A binder for this site on the LOB domain of Arabidopsis thaliana LOB domain-containing protein 10 faced a mixed chemical problem. Lysines and arginines lay directly beside exposed leucines, so an antibody Fv had to accommodate positive charge while covering nonpolar surface. All structures and outcomes described here came from computation, and none was measured experimentally.

Target sequence: TPCAACKLLRRKCTQECVFAPYFPPTNPQKFIFVHRVFGASNVTKILNDLPPDQREDTVNSLFYEAEARIRDPIYGCVGLISFLQQYLKKIQQDLLTAKEEL

Starting Fv: VH: QVQLVESGGGVVRPGRSLRLSCAASGFTLSDYQDNWVRQAPGKGLEWVAYIDFDTETAYYRDSVKGRFTISRDDSKNTLYLQMNSLRTEDTAVYYCARGDLDDDDDGGDDDDSTVWGLGTTVTVSS VL: DIVMTQSPLSLSVTPGEPASISCRSSQSSLKEDEFSVNDWYLQKPGHSPQLLIYLHDFRASGVPDRFSGSGSGTEYTLKISRVEAEDVGVYYCMQKDDDRDTFGQGTKLEIK

The two are predicted to dock like this:
């Protein structure tokens, strides 16, 4: 039986499908939410960059974030805000480092 | 390239049979969900049948159940629609279609369009 | 039987103006493992249909970004931000289900 991603895309699900272990056909909403918020291409890139033993936790995190955004668009960005805050910290640190080298 | 070509249409009297063929080139039919869609003159699109790529289960619109049979010959890469007990309301252009979606991993540079044939005309009249 | 109802059934648009077509399904899936997916097709005069939007809101390859889809459940909308002469034709929504596909009645778009 094809995974939810391949079922929704109406295509054959191969043994190499990166989605198959994490998107069961019994819960199509999981793929629909993740696809809507992040896109299949982005999820594929994320998962391929991870060791297999980290992929399930990552998919569940992406699903939690996607579900939150769809059900509450105003407050569902908390994860994005946290990411941007960490990224801002990194840019501030990089700027400080560049000033010291001058 | 990727192509679907329908054939087998014609003019027949009510109660007769026709068999439509849809030859695919550039891709393997059994990897996709294959469809027949029809359009009566001056009317909108109407789905007729599809066959599932995984289970090979056939599904039909209610008005053609028991009269039409969709099938596939993988050795010829050809989809068929056997139409029995034809009625005047079956008069239409019949399209075969690969209504599939793409498995794109690269963003916007995929071939993610559907494939439709040009259609074959079936006319059922006295 | 599932019925897909499009509104409007016909519209006439001045070039450069926006257009919006809605589509309502009479049924949504109630089972956890059943779901409905909305696509949009354009049939230009004298041509076979072509896919515009799939999985509710993704543009098919080669479709200009002035086309966008939205919606969920049983209600979906196709928007054209700026209508051009080449957009003339009949637009169909289609609901894909596990055991059937269902087209709407079509919406004819014309240029004023």
């Amino acid at each position: 039986t094809p995974c939810a991603a391949c079922k929704l895309l109406r295509r054959k699900c191969t043994q190499e499908c990166v989605f198959a272990p994490y998107f069961p056909p019994t819960n199509p909403q999981k793929f629909i939410f993740v696809h809507r918020v992040f896109g299949a291409s982005n999820v594929t890139k994320i998962l391929n960059d991870l060791p297999p033993d980290q992929r399930e936790d990552t998919v569940n995190s992406l699903f939690y974030e996607a579900e939150a955004r769809i059900r509450d668009p105003i407050y569902g960005c908390v994860g994005l805000i946290s990411f941007l805050q960490q990224y801002l910290k990194k840019i501030q640190q990089d700027l400080l480092t560049a000033k010291e080298e001058l | 390239q990727v192509q679907l070509v329908e054939s087998g249409g014609g003019v027949v009297r009510p109660g007769r049979s026709l068999r439509l063929s849809c030859a695919a080139s550039g891709f393997t039919l059994s990897d996709y969900q294959d469809n027949w869609v029809r359009q009566a003159p001056g009317k909108g699109l109407e789905w007729v049948a599809y066959i599932d790529f995984d289970t090979e289960t056939a599904y039909y619109r209610d008005s053609v159940k028991g009269r039409f049979t969709i099938s596939r010959d993988d050795s010829k890469n050809t989809l068929y629609l056997q139409m029995n007990s034809l009625r005047t309301e079956d008069t239409a252009v019949y399209y075969c279609a690969r209504g599939d979606l793409d498995d794109d991993d690269d963003g916007g540079d995929d071939d993610d369009s559907t494939v439709w044939g040009l259609g074959t005309t079936v006319t059922v009249s006295s | 039987d599932i019925v897909m109802t499009q509104s409007p059934l016909s519209l006439s648009v001045t070039p450069g103006e926006p257009a919006s077509i809605s589509c309502r399904s009479s049924q949504s899936s109630l089972k956890e493992d059943e779901f409905s997916v909305n696509d949009w097709y354009l049939q230009k005069p004298g041509h076979s249909p072509q896919l515009l939007i799939y999985l509710h809101d993704f543009r098919a390859s080669g479709v200009p970004d002035r086309f966008s889809g939205s919606g969920s459940g049983t209600e979906y909308t196709l928007k054209i931000s700026r209508v051009e002469a080449e957009d003339v034709g009949v637009y169909y929504c289609m609901q894909k289900d596990d055991d059937r596909d269902t087209f709407g009645q079509g919406t004819k778009l014309e240029i004023k």

Numbering is sequential along each chain; binder residues are marked VH or VL, and the rest are the target's. At the start, target R10 was surrounded by VH Q33 and F53 and VL K96, D97 and D101. VH D103 formed a salt bridge with target R11, as did VL D98 with target K7. VH L101 lay against target L9, VL F35 and L55 against target L8, and VL F58 against target H35.

## Round 1

The predicted effect of VL F58T, D98N and R100W on binding was neutral, and the starting design remained the running best. In CDR-L2, threonine kept the contact with target H35. In CDR-L3, asparagine gave up the salt bridge to target K7, and tryptophan, like the arginine before it, found no steady partner. New CDR-H3 hydrogen bonds in a shifted pose may have compensated.

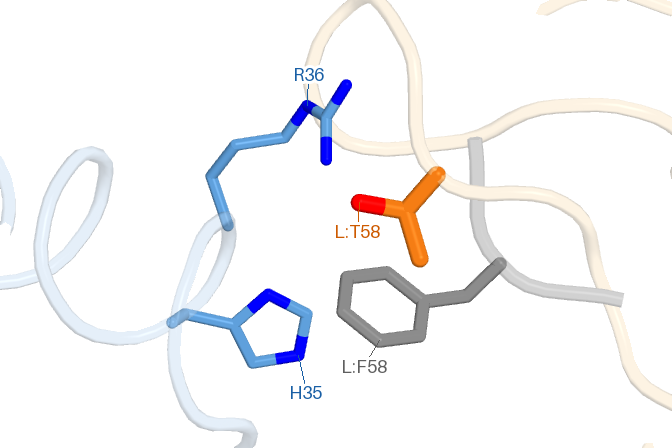
VL F58T near target H35 and R36, with the old side chain gray, the new one orange and target residues blue. These views use one predicted model apiece and draw its polar contacts as dashes; some don't hold up in repeat predictions, and the text doesn't count them.

## Round 2

With VH L101H and VL E32P, F35V and K96D, predicted binding strength seemed lower than for the running best. The Fv could not be placed reliably, so its new contacts were unknown. Replacing the hydrophobic side chains over target L8 and L9 may have outweighed any benefit of removing a positive charge beside target R10.

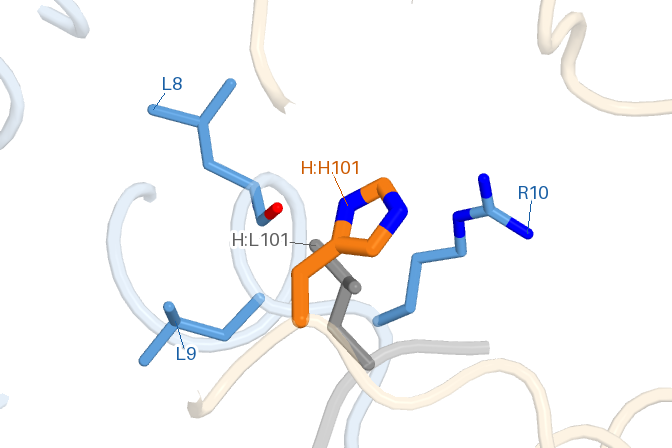
VH L101H with target L8, L9 and R10.

## Round 3

The computed binding call for VH L101H and D105P with VL F35V and D98N was a loss. Again, no dependable pose emerged. The variant shared VH L101H and VL F35V with round 2, which cast suspicion on that pair, but it also removed the charge facing target K7 and put a restrictive proline in CDR-H3.

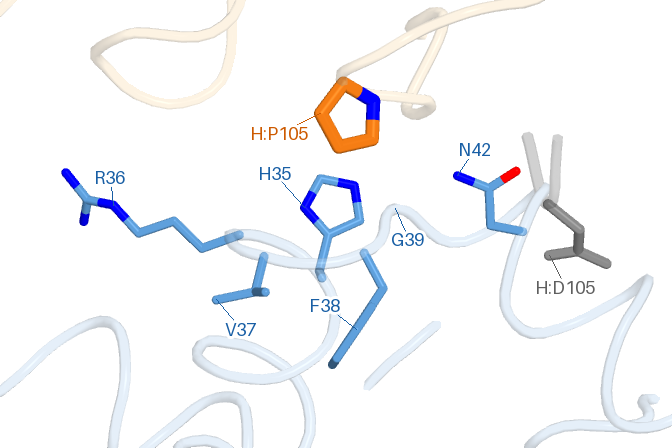
VH D105P with target H35 to G39 and N42, the old binder overlaid on the new pose.

## Round 4

VH D54T, D103Q, D104S and D105N had a neutral effect on modelled binding. VH Q103 lost the salt bridge to target R11, but VH D102 took it over as the pose moved. VH S104 hydrogen-bonded to target S41, and VH T54 in CDR-H2 reached target P2. The aspartate-rich CDR-H3 apparently had charge to spare.

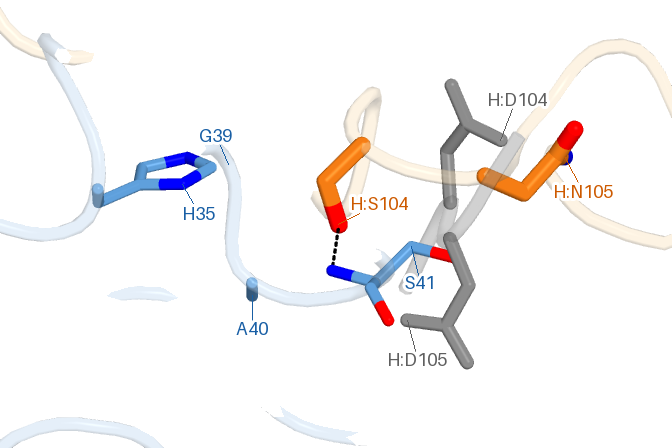
VH D104S and D105N with target H35, G39, A40 and S41, the old binder overlaid on the new pose.

## Round 5

For VH T55G, G99L and D100E with VL D101F, predicted binding seemed stronger, and this variant became the running best. In CDR-L3, VL F101 traded a salt bridge with target R10 for packing against it, and the longer VH E100 in CDR-H3 settled against the same arginine. The other new residues made no lasting contact, and VH L101 left target L9. Arginine's flat, charged end can lie well against an aromatic ring, which may have contributed.

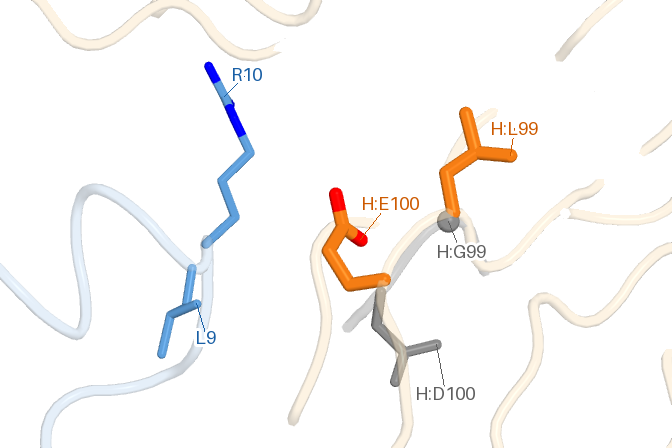
VH D100E and G99L with target L9 and R10, the old binder overlaid on the new pose.

## Round 6

The predicted call for VH F53S with VL D33E, V37L and L55W was a loss of binding strength. VL W55 spread from target H35 onto L8 and I32, VL L37 met target L8, and VL E33 hydrogen-bonded to target T1 and K7. However, serine abandoned the CDR-H2 packing on target R11 and K12, and VH Q33 let go of target R10. The added contacts apparently did not repay those losses.

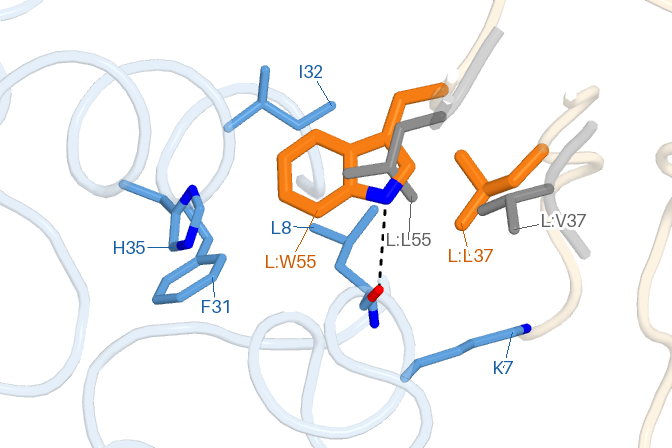
VL L55W and V37L with target K7, L8, I32 and H35, the old binder overlaid on the new pose.

## Round 7

The computed effect of VH S113G with VL F35V, F58T and D98N was neutral. In CDR-L1, VL F35 had covered target A4, K7, L8 and P28, whereas valine held only target L8. VL T58 fell away from target H35 and R36. New contacts from VH D31 to target K12 and from VH D106 to target T44 and N48 may have restored the balance.

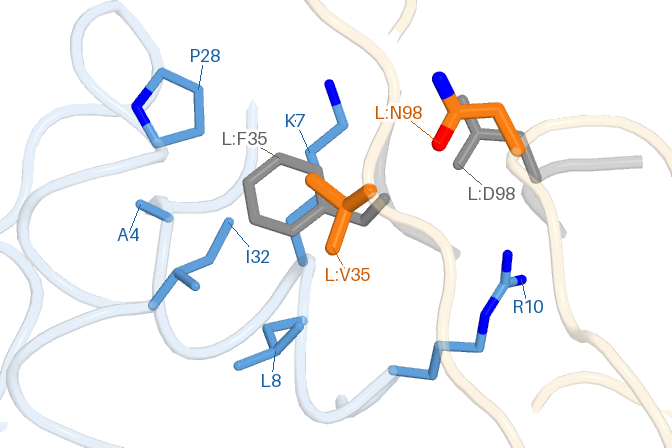
VL F35V and D98N with target A4, K7, L8, R10 and P28.

## Round 8

With VH E56S and VL F35V, H56E and K96D, expected binding strength seemed level with the running best. The charge reversal in CDR-L3 created a salt bridge to target R10, but that arginine lost its hydrogen bonds to VH Q33 and VL D97. VL V35 kept only target L8 and P28, and neither chain's position 56 engaged the target. Gains and losses seemed to cancel.

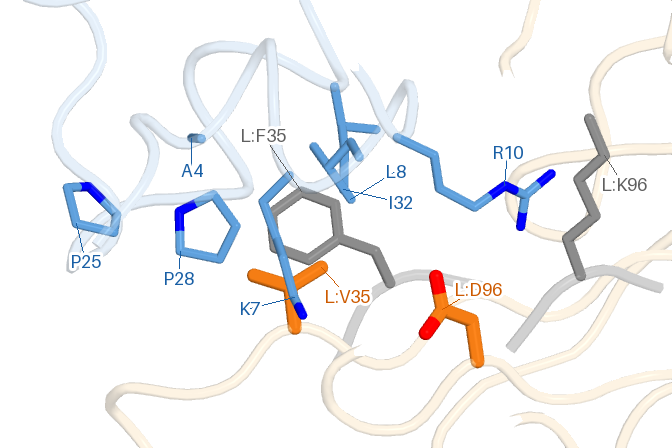
VL F35V and K96D with target K7, L8, R10 and P28.

## Round 9

The modelled binding call for VH L29F with VL F35V, F58T and K96D was a large loss, with no trustworthy pose. The rings covering target L8 and H35 were both removed, although round 7 had tolerated that. VH L29 had made no steady target contact, so a bulkier residue might have disturbed CDR-H1 from within, but the cause remained unresolved.

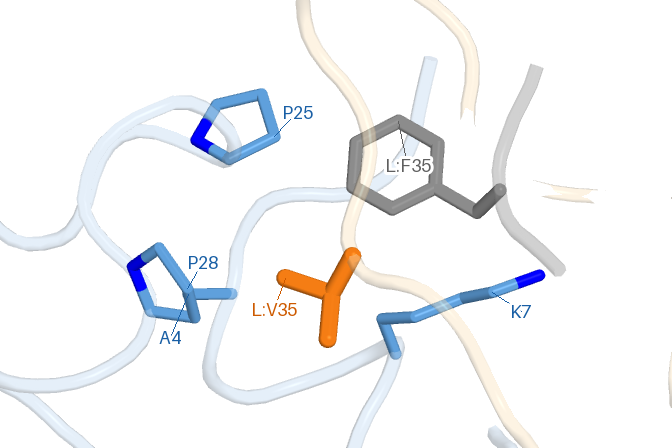
VL F35V with target A4, K7, P25 and P28, the old binder overlaid on the new pose.

## Round 10

The effect of VL F35V, V37T and F58T on binding was predicted to be neutral. VL V35 and T37 only grazed target L8, and VL T58 hardly reached target H35. As the pose shifted, VH Q33 released target R10 and VH D103 paired with target R11. As in round 7, the two aromatic rings appeared dispensable when VH found other contacts.

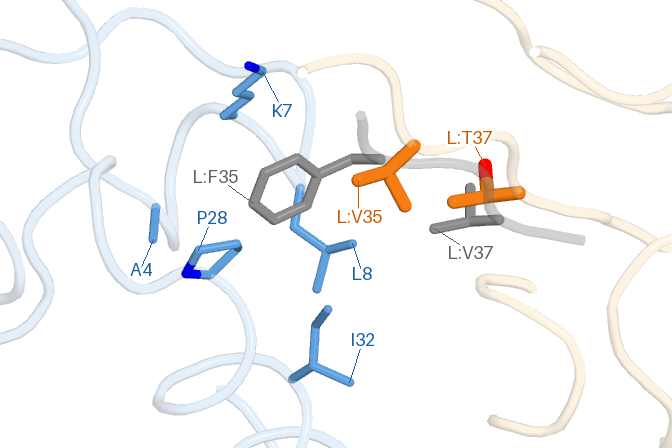
VL F35V and V37T with target A4, K7, L8, P28 and I32.

## Round 11

Computed binding strength for the VL F35V, F58Y and K96Q variant seemed lower than for the running best. The original residues had packed around target L8, H35 and R10, respectively, but the new placement was too uncertain to explain the decline. Since the valine had been tolerated before, the other mutations or the combination were likelier causes.

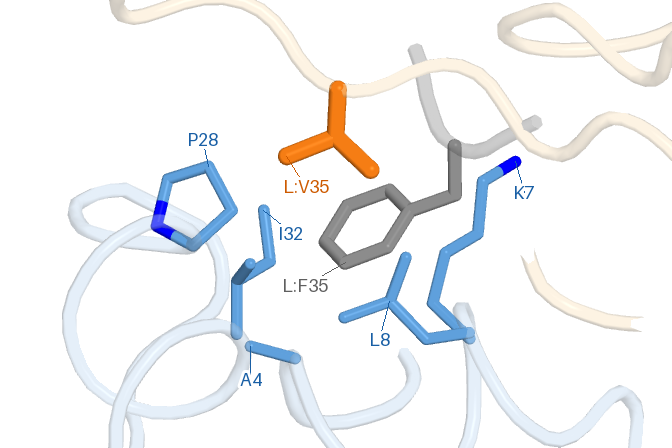
VL F35V with target A4, K7, L8, P28 and I32.

## Round 12

For VL V37Y, L55V, D57E and F101W, the predicted binding call was a probable loss. VL Y37 hydrogen-bonded to the backbone of target K7 and L8, and VL V55 moved from target H35 to L8 and I32. VL E57 kept the salt bridge to target R36, and VL W101 stayed on target R10. The larger rings may have displaced VH, since VH Q33 came off target R10 and VH F53 off target R11.

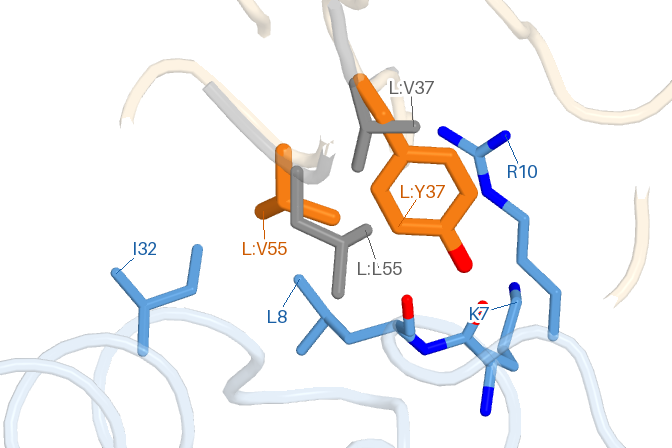
VL L55V and V37Y with target K7, L8, R10 and I32, the old binder overlaid on the new pose.

## Round 13

The modelled effect of VL D33N, D57T and F58S on binding was favorable, and all three entered the running best. VL S58 replaced aromatic packing with a hydrogen bond to target H35, while VL T57 lay against target R36 in place of a salt bridge. VL N33 had no stable partner. Small hydroxyl side chains in CDR-L2 seemed to suit this helical patch, though no mutation was tested alone.

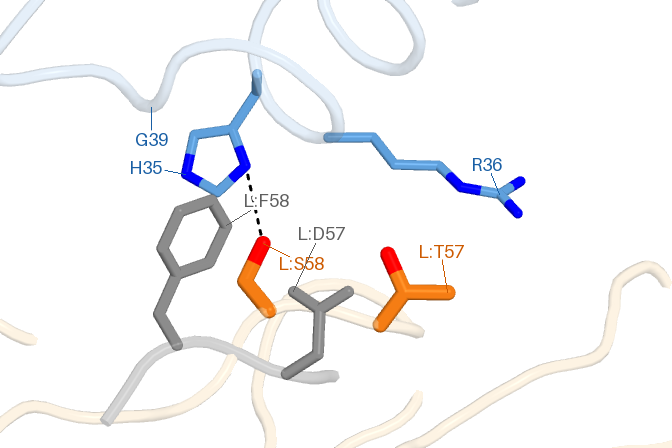
VL F58S and D57T with target H35, R36 and G39.

## Round 14

With VL F35V, A60F, K96D and D98G, predicted binding strength seemed higher, making this the running best. VL D96 formed a salt bridge with target R10, where lysine had offered a like charge, and VL G98 made a backbone hydrogen bond to target K7. VL V35 settled on target P28 and I32, while VL F60 stayed out of contact.

In the shifted pose, VH L99 and L101 made backbone hydrogen bonds to target R10 and L9, respectively, as VH Q33 and Y50 released target R10. VL F35V and K96D had appeared together without benefit in rounds 2, 8 and 9, so any value they had probably depended on their surroundings, perhaps the flexible glycine or the revised CDR-L2.

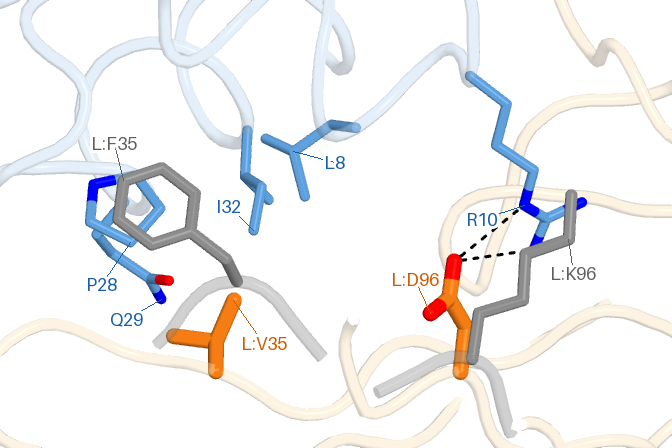
VL F35V and K96D with target L8, R10, P28 and I32, the old binder overlaid on the new pose.

## Round 15

The computed binding call for VH E56S and D105G with VL N38L was a loss. None of these positions held the target before or after, so direct contacts did not explain it. The hydrogen bond from VL S58 to target H35 disappeared, hinting at an indirect change in loop shape.

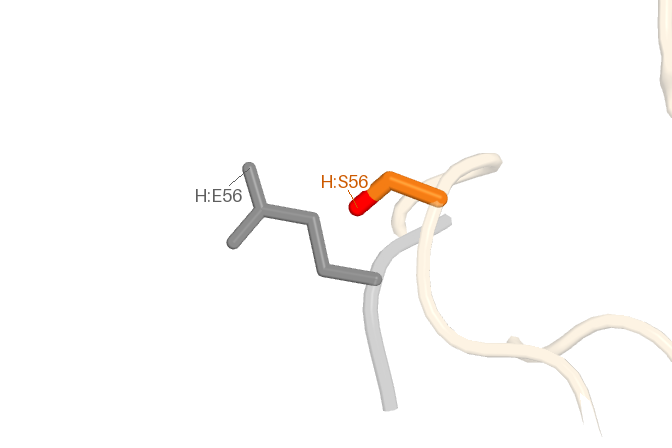
VH E56S, with no target residue near enough to draw.

## Round 16

VH E100D and L101I with VL F101L had a neutral predicted effect. VH I101 preserved both the packing and the backbone hydrogen bond with target L9, as might be expected of a similar hydrophobic residue. VH D100 moved from target R11 to R10, while VL L101 only brushed target R10. New packing of VL Y54 and L55 on target L9 may have offset the missing ring.

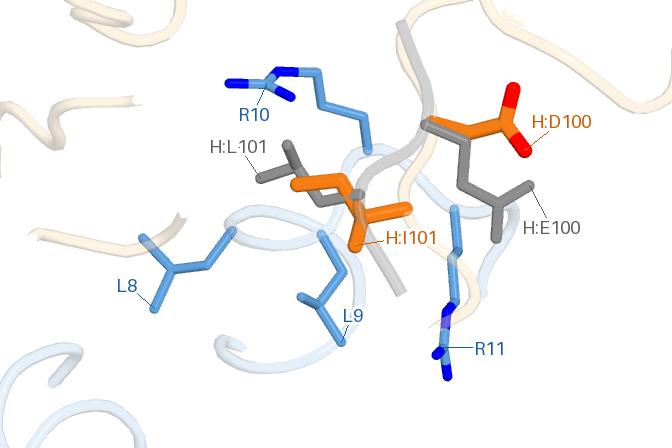
VH L101I and E100D with target L8, L9, R10 and R11.

## Round 17

For VH L101E and D104T with VL E34L and D96Q, modelled binding seemed far weaker than for the running best. VH E101 kept the backbone hydrogen bond and gained a salt bridge to target R10, but stopped packing on target L9. VL Q96 reduced its own salt bridge with target R10 to a hydrogen bond, and VL L34 took over target P28 from VL V35. Moving the negative charge to a hydrophobic position was plausibly a poor exchange.

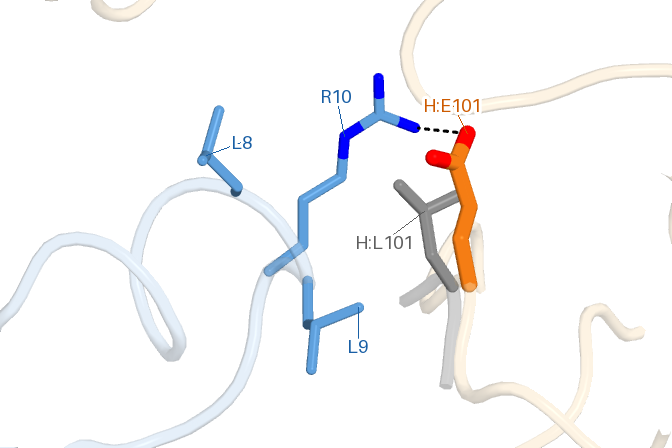
VH L101E with target L8, L9 and R10.

## Round 18

The predicted binding call for VH L99W and D104N with VL N33Q was no change. VH W99 packed against target R10 where leucine had made a backbone hydrogen bond, but VL F101 lost its hold on that arginine, so one ring seemed simply to replace another. VL Q33 kept the contact with target T26, and VH N104 lost a glancing one with target S41.

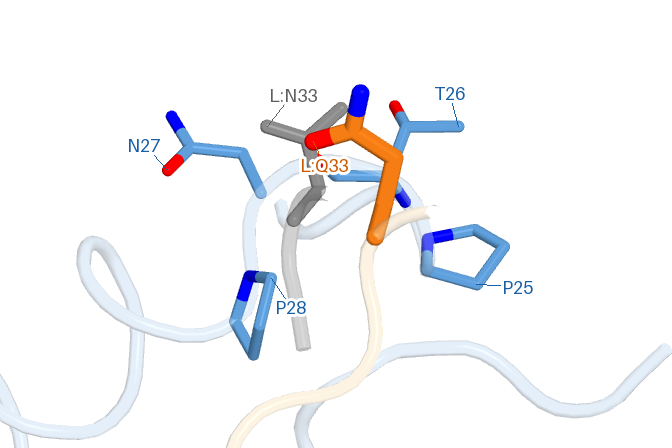
VL N33Q with target P25, T26, N27 and P28.

## Round 19

The computed effect of VH D104Q and D106T with VL N33V and L55S on binding was strongly detrimental, and no reliable pose was found. VL L55 had rested on target L8 and H35, and VL N33 on target T26, whereas the aspartates had made little contact. Losing the leucine's nonpolar surface was a plausible cause, though reduced negative charge could also have mattered.

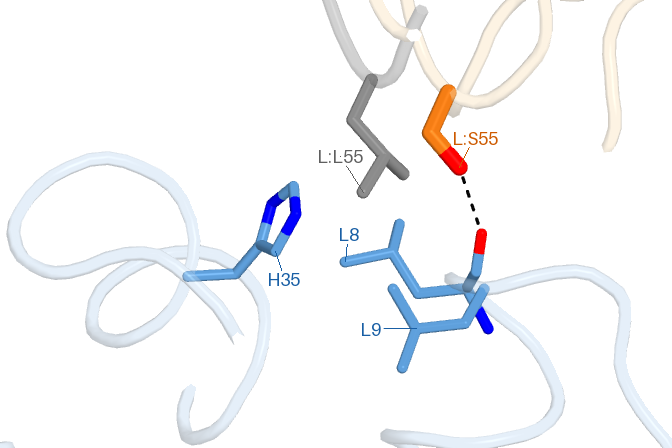
VL L55S with target L8, L9 and H35.

## The resulting design

The overall best design came from round 14 and carried the mutations of rounds 5, 13 and 14. It was predicted to bind far better than the start, with moderate confidence in the modelled interface.

Final Fv: VH: QVQLVESGGGVVRPGRSLRLSCAASGFTLSDYQDNWVRQAPGKGLEWVAYIDFDGETAYYRDSVKGRFTISRDDSKNTLYLQMNSLRTEDTAVYYCARLELDDDDDGGDDDDSTVWGLGTTVTVSS VL: DIVMTQSPLSLSVTPGEPASISCRSSQSSLKENEVSVNDWYLQKPGHSPQLLIYLHTSRFSGVPDRFSGSGSGTEYTLKISRVEAEDVGVYYCMQDDGDRFTFGQGTKLEIK

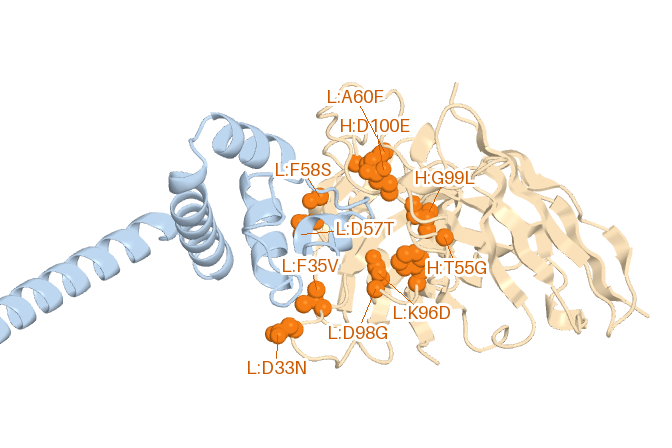
The whole final complex, with the target pale blue, the binder pale orange and side chains that differ from the start as orange spheres.

## What the target wanted

Because mutations always came in groups, preferences at single positions remained inferences. The predictions favored enclosing target R10 with both charge and packing: carboxylates at VL 39 and 96, phenylalanine at VL 101, and a backbone hydrogen bond at VH 99. Next to this, VH D102 paired with target R11, and an aromatic ring at VH 53 covered target R11 and K12.

On the nonpolar surface, they favored leucine or isoleucine at VH 101 against target L9, and leucine at VL 55 against target L8 and H35. Smaller residues sufficed elsewhere: valine at VL 35, glycine at VL 98, and threonine and serine at VL 57 and 58, facing target R36 and H35.

The predictions argued against histidine or glutamate at VH 101, serine at VH 53, glutamine at VL 96, and replacing VL L55, all of which appeared only in variants that fared worse or probably worse. They also gave no reward for adding bulk or salt bridges at the expense of existing packing on target L9, R10 and R11.